# Designing a minibinder against TnpV

The target is the TnpV protein from Selenomonas.

Target sequence: MTEEEILHSHFGEWGSMRRDYLRRTQPEEWARMVREGIAEQYLRDYDDVVYDQFVQMTEEACRRDGVTEELKKRDVMKWIRAYNSVLAEVREILRYEVMPPIEEASM

Starting binder sequence: MKLTYEELLEIFAKIIEKLEEAIEELKEEYEEEYGDDGDDYSAYKFYEKMKEFMYQILDVMMDAAEEMMEEQ

Co-folded model of the target and the binder:
Amino acid sequence: MTEEEILHSHFGEWGSMRRDYLRRTQPEEWARMVREGIAEQYLRDYDDVVYDQFVQMTEEACRRDGVTEELKKRDVMKWIRAYNSVLAEVREILRYEVMPPIEEASM
Amino acid sequence: MKLTYEELLEIFAKIIEKLEEAIEELKEEYEEEYGDDGDDYSAYKFYEKMKEFMYQILDVMMDAAEEMMEEQ
């Protein structure tokens, strides 16, 4: 049950999102990737790339917005709200990048 | 006993410190089990995600605290 195993596996936040997108929008390409045994590695590699972008964008946004260890020590709840807002903003931007055709949507 | 906003912040700061320590201990335990056995990048992502969930939960708790402050 090769496809069943892939659907049962964890590919991280971005790899799982990419899997669901490909299955919905390019089912013939997805079926080929599963049949050729390359889908699993593709999704893992995809998640690694986008996760690295997520980390970098989060660090830059925190620096820009003053979401720092100094703020955390001064007012931890203010830090938490700001940090959660940064994460939500970065995720929204990256969600567009997961969907766009330019990002190698197919093999 | 009535909680001031400052006392509530102190409680949350202690909770955060203890949860971060626990997450770091779990991370160290996993790194000892398969630190060099290939790809531990997934374990790193898992621990970072746990911290994310912790901060989201504390944000919800802060909303509740703000309601308590409005009662005064």
């Amino acid at each position: 049950m090769t496809e069943e195993e892939i659907l049962h596996s964890h590919f991280g936040e971005w790899g799982s999102m990419r899997r669901d997108y490909l299955r919905r929008t390019q089912p013939e390409e997805w079926a080929r990737m599963v049949r050729e045994g390359i889908a699993e590695q593709y999704l893992r590699d995809y998640d690694d790339v986008v996760y690295d972008q997520f980390v970098q964008m989060t660090e830059e946004a925190c620096r820009r917005d003053g979401v720092t260890e100094e703020l955390k020590k001064r007012d931890v709840m203010k830090w938490i709200r700001a940090y959660n807002s940064v994460l939500a903003e970065v995720r929204e931007i990256l969600r567009y990048e997961v969907m766009p055709p330019i990002e190698e949507a197919s093999m | 006993m009535k909680l001031t906003y400052e006392e509530l912040l102190e409680i949350f700061a202690k909770i955060i410190e203890k949860l971060e320590e626990a997450i770091e201990e779990l991370k160290e335990e996993y790194e000892e089990e398969y630190g060099d056995d290939g790809d531990d990048y997934s374990a790193y992502k898992f621990y970072e995600k746990m911290k994310e969930f912790m901060y989201q939960i504390l944000d919800v708790m802060m909303d509740a605290a703000e309601e308590m402050m409005e009662e005064q």

Nothing here was measured: every structure and every effect on binding is a computer prediction.

## The second helix near target N84

Problem 1. Is D59E predicted to be an affinity-maturing change?

Solution. Yes, it matures predicted affinity and becomes the working design. On the binder's second helix, D59 forms a salt bridge with target R81. Glutamate, one carbon longer, instead lies against R81 and hydrogen-bonds to target N84, so the extra reach probably explains the gain.

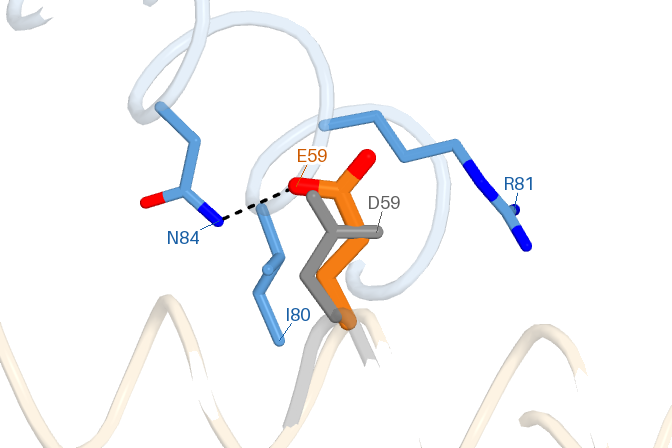
D59E beside target I80, R81 and N84, with the old side chain gray, the new one orange and target residues blue. The close-ups each come from a single predicted structure, whose polar contacts are dashed; some don't hold up in repeat predictions, and the text doesn't count them.

Problem 2. Does Q56A improve modelled binding?

Solution. No, it is neither better nor worse, so the working design stays. Binder Q56 only grazes target N84, as does alanine, suggesting that the glutamine contributes little.

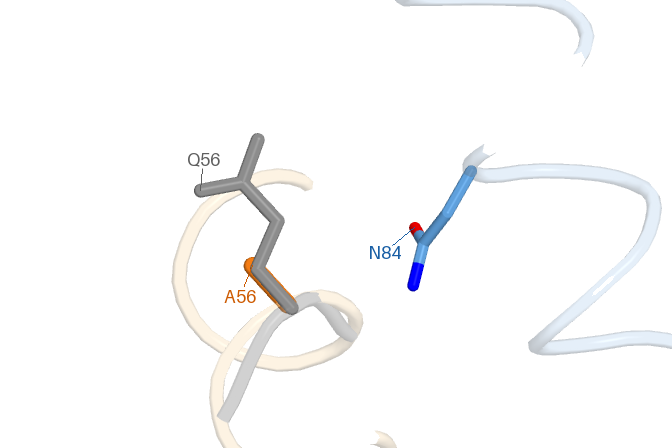
Q56A beside target N84.

Problem 3. Is predicted binding preserved with Q56M?

Solution. Yes, essentially preserved, though the substitution is not kept. Methionine also just brushes target N84, so a longer nonpolar side chain apparently finds nothing more to grip.

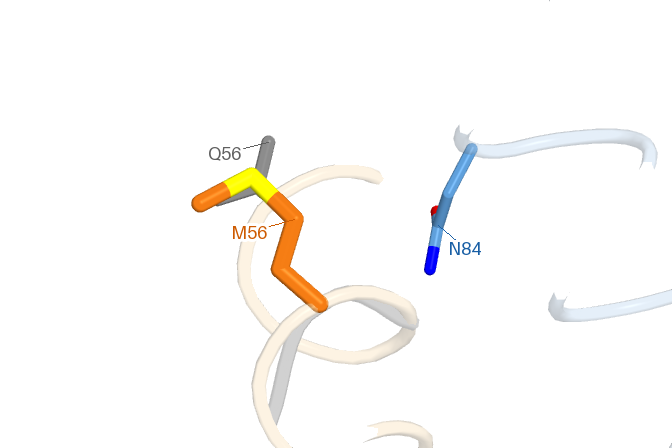
Q56M beside target N84.

Problem 4. Good or bad for predicted binding: Y55H?

Solution. Very bad. Binder Y55 rests against target W79, I80 and Y83, with a backbone hydrogen bond to N84. With histidine, the binder cannot be placed reliably. The smaller, more polar ring probably suits this hydrophobic patch poorly.

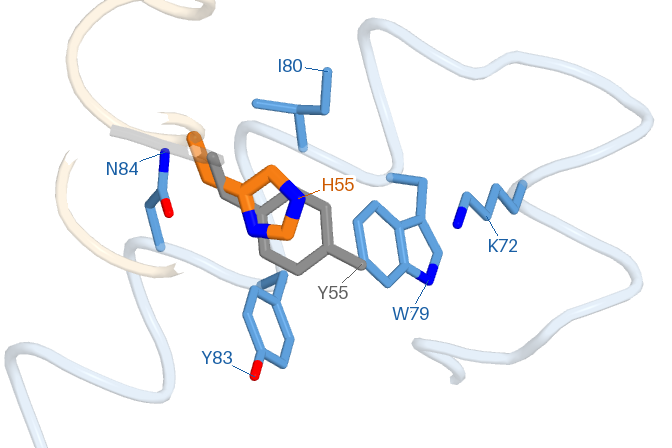
Y55H with target K72, W79, I80, Y83 and N84.

## Around target M77, K72 and L87

Problem 5. Would K49N/M62W/E66Y be expected to mature affinity?

Solution. No, predicted affinity stays flat, and the working design stands. Binder N49 gives up a salt bridge to target E13 but escapes the like charge of target R91. W62 keeps only target M77, losing I80 and R81, while Y66 leaves both M77 and R81. Binder Y5 and L8 also lose contacts, but E59 gains a salt bridge to R81. These effects may offset one another.

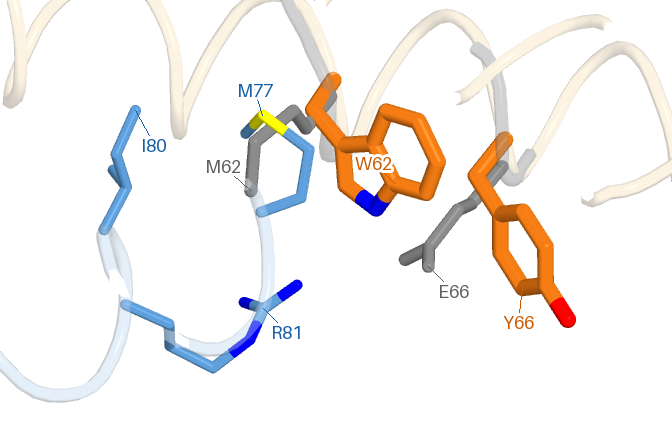
M62W/E66Y with target M77, I80 and R81.

Problem 6. Does F12M/E52R/D63N represent an improvement in computed binding?

Solution. No, a large regression. Binder M12 loses phenylalanine's contact with target M77. R52 still lies against the target but cannot form glutamate's salt bridge to R91, and N63 trades a salt bridge to target R81 for a hydrogen bond. Any of these losses could contribute.

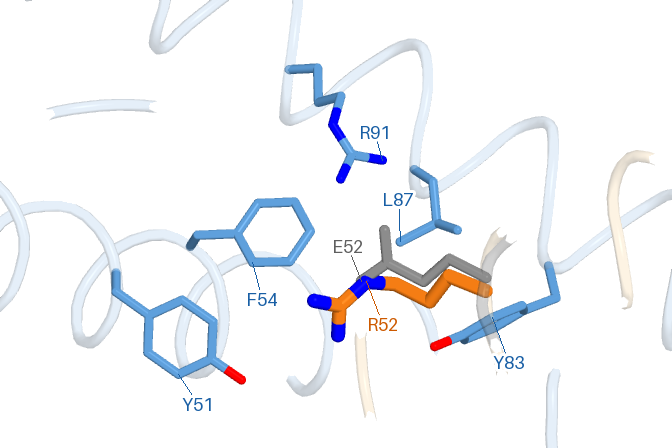
E52R with target Y51, F54, Y83, L87 and R91.

Problem 7. Is modelled binding preserved with E20Y?

Solution. No, it is greatly reduced. On the first helix, binder E20 pairs with target K72, whereas tyrosine finds no lasting partner. Binder Y5 also loses target D75 and M77. New links from binder Y55 to K72 and E59 to R81 do not compensate, suggesting that the charge pair helps anchor this helix.

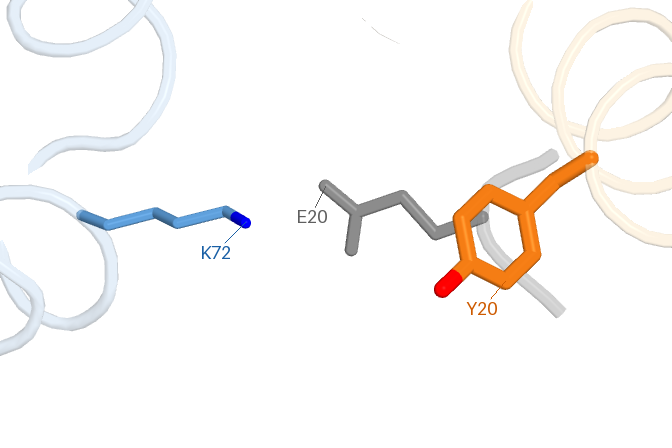
E20Y beside target K72.

## Along the second helix

Problem 8. Good or bad for computed binding: E52D/Y55F/E59L?

Solution. Very bad. Binder D52 keeps the salt bridge to target R91 but loses contact with F54 and L87 and sits near the like-charged E13. F55 loses target I80 and the backbone bond to N84, while L59 touches N84 without hydrogen-bonding. Binder Y41 and K49 lose contacts too, and the causes cannot be separated.

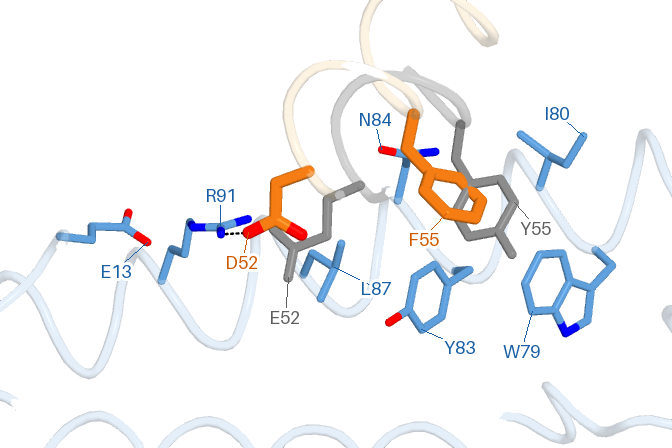
Y55F/E52D with target E13, W79, I80, Y83, N84, L87 and R91.

Problem 9. Is E59D/M62L/E66Y predicted to mature affinity?

Solution. No, it sharply erodes predicted affinity. Binder D59 regains its salt bridge to target R81 but loses N84, undoing the first trial's gain. L62 reaches only target M77, Y66 makes no stable contact, and binder Y5 comes away from the target. The reversal at 59 probably explains part of the drop.

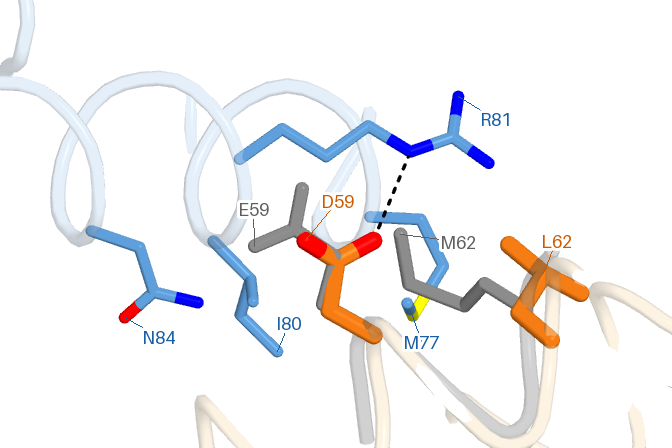
E59D/M62L with target M77, I80, R81 and N84.

Problem 10. Does E59H improve modelled binding?

Solution. No, it is neither better nor worse, so E59 stays. Like glutamate, histidine lies against target R81 and hydrogen-bonds to N84. This suggests that reach and hydrogen bonding matter more here than negative charge.

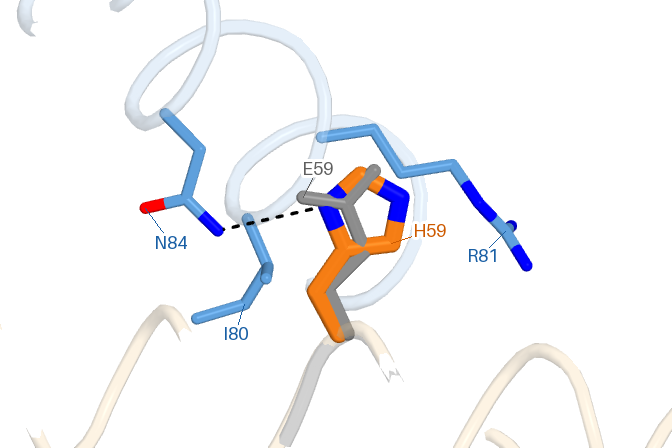
E59H with target I80, R81 and N84.

Problem 11. Is predicted binding preserved with A13I/Y41K/E59L?

Solution. No, it is greatly reduced. Binder I13 meets target V76 more fully than alanine does, but K41 gives up tyrosine's packing against target D48 and Y51 and its hydrogen bond to target D52. L59 cannot hydrogen-bond to N84, and binder Y5 loses its contacts. Together, the losses seem to outweigh the added packing.

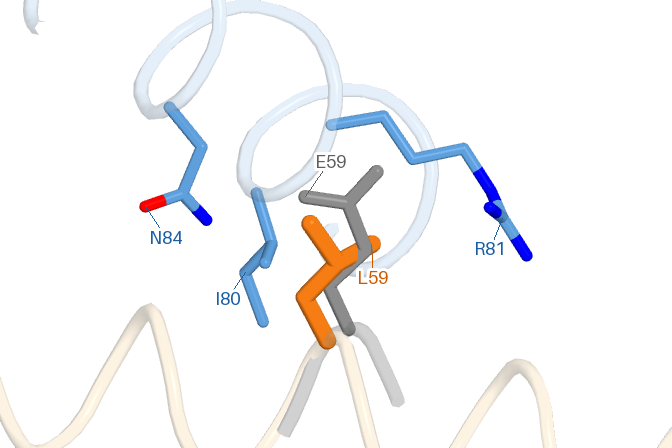
E59L with target I80, R81 and N84.

Problem 12. Good or bad for modelled binding: L58R?

Solution. Very bad. Binder L58 sits against target I80, and the arginine variant yields no dependable bound arrangement. Burying a long, charged side chain against this nonpolar surface is probably costly.

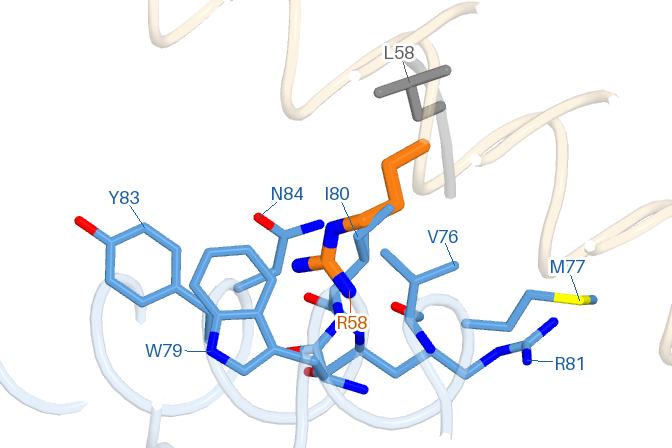
L58R, laid onto the working design's pose, with target V76, M77, W79, I80, R81, Y83 and N84.

Problem 13. Would E59Y be expected to mature affinity?

Solution. No, it erodes predicted affinity. Tyrosine lies against target I80 and R81 but loses the hydrogen bond to N84. Binder L8 and F12 also lose target M77, and L58 loses I80, so the bulky ring may disturb the surrounding fit.

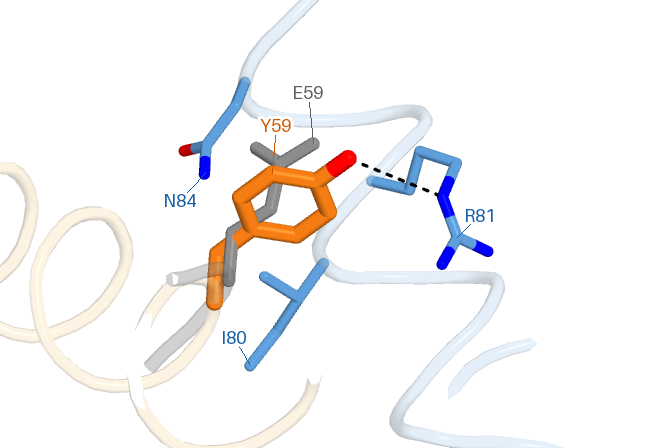
E59Y with target I80, R81 and N84.

## Around target D75 and across both helices

Problem 14. Does Y5Q/L9Q/E52N represent an improvement in computed binding?

Solution. Yes, an improvement, and it becomes the working design. Binder Q5 largely withdraws, but Q9 takes over the hydrogen bond to target D75, keeps leucine's packing and adds hydrogen bonds to the backbone of V76 and M77. Binder N52 loses target F54 and R91 but keeps L87 and hydrogen-bonds to Y83. Binder I16 gains target W79, while K49 loses both its salt bridge to E13 and its closeness to R91. Glutamine's amide plausibly suits the exposed backbone, though no trial isolates its contribution.

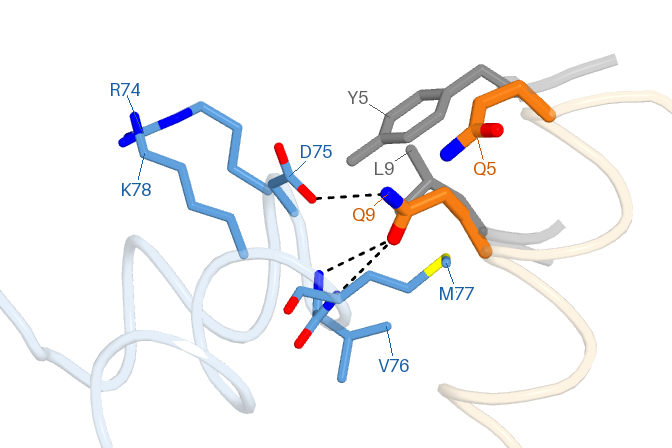
L9Q/Y5Q with target R74, D75, V76, M77 and K78.

Problem 15. Is modelled binding preserved with L8V/E59I/M62W?

Solution. No, it is reduced. The shorter binder V8 loses target M77, I59 packs well but cannot hydrogen-bond to N84, and W62 loses I80 and R81. Binder Q9 also loses its backbone bonds. New contacts from binder Y55 to I80 and Q56 to N84 apparently fall short of compensating.

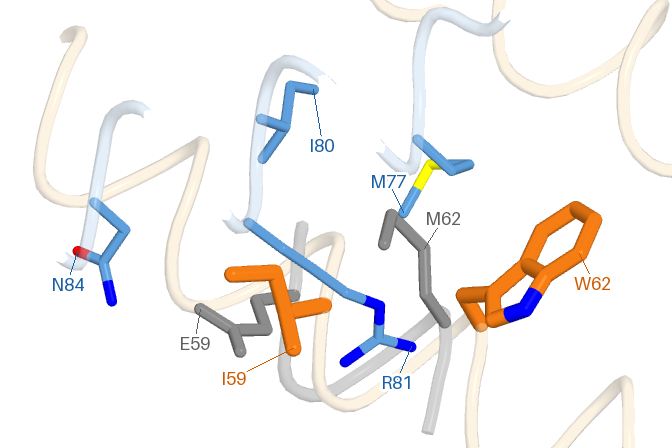
E59I/M62W with target M77, I80, R81 and N84.

Problem 16. Good or bad for predicted binding: K45W/N52D/E59D?

Solution. Very bad. Binder K45 forms salt bridges with target D47 and D48 and lies against Y51, whereas tryptophan moves to target H10 and G12. Binder Y41 loses its contacts as well, suggesting that this end of the helix shifts. Binder D52 and D59 pair with target R91 and R81 but lose their hydrogen bonds to Y83 and N84, and D52 sits near the negative E13.

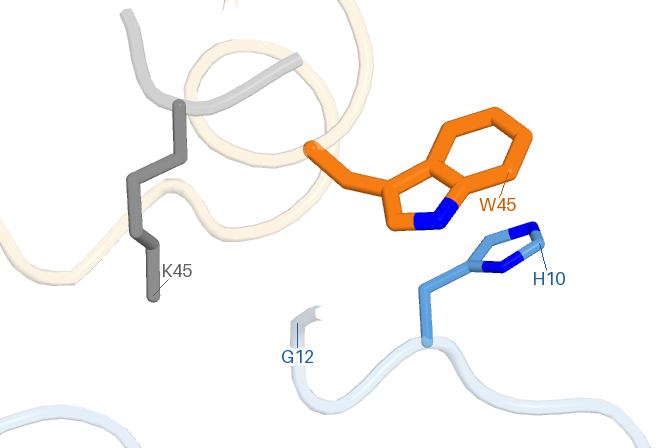
K45W with target H10 and G12, the old binder laid onto the new pose.

## The whole interface

The best design comes from trial 14 and carries Y5Q/L9Q/E52N/D59E. Its predicted binding is far better than the starting design's, and its interface is modelled with confidence.

Final binder sequence: MKLTQEELQEIFAKIIEKLEEAIEELKEEYEEEYGDDGDDYSAYKFYEKMKNFMYQILEVMMDAAEEMMEEQ

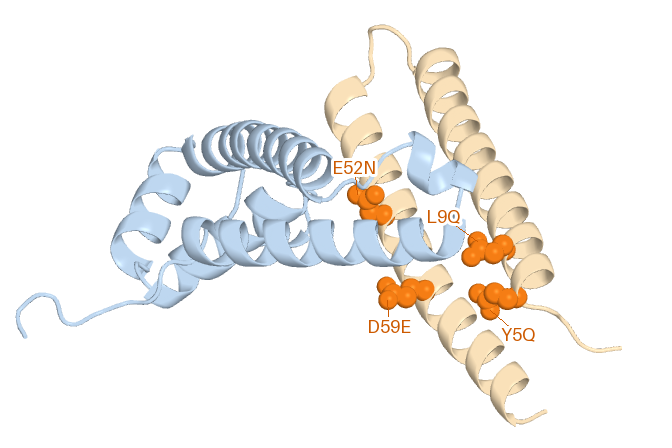
The final complex, with the target pale blue, the binder pale orange and side chains that differ from the start as orange spheres.

The predictions favor a hydrophobic core, with binder Y55 on target W79 and Y83, L58 on I80, and L8, F12, I16 and M62 covering the patch from V76 to I80. Around it, they favor polar side chains that reach their partners: glutamate or histidine at binder 59 for target N84 and, as tested together with Q5, binder Q9 for the D75–M77 stretch and N52 for Y83.

At the edges, the best design pairs binder E20 with target K72, K45 with D47 and D48, and D63 and E66 with R81, while binder Y41 rests on target Y51. Binder position 56 tolerates alanine or methionine.

The predictions argue against histidine at binder 55, arginine at 58, and tyrosine at 20 or 59. Aspartate at 59 appears too short. Designs that put leucine or isoleucine at 59, aspartate at 52, or replace Y41 or K45 also fare worse, though those substitutions appear only alongside others.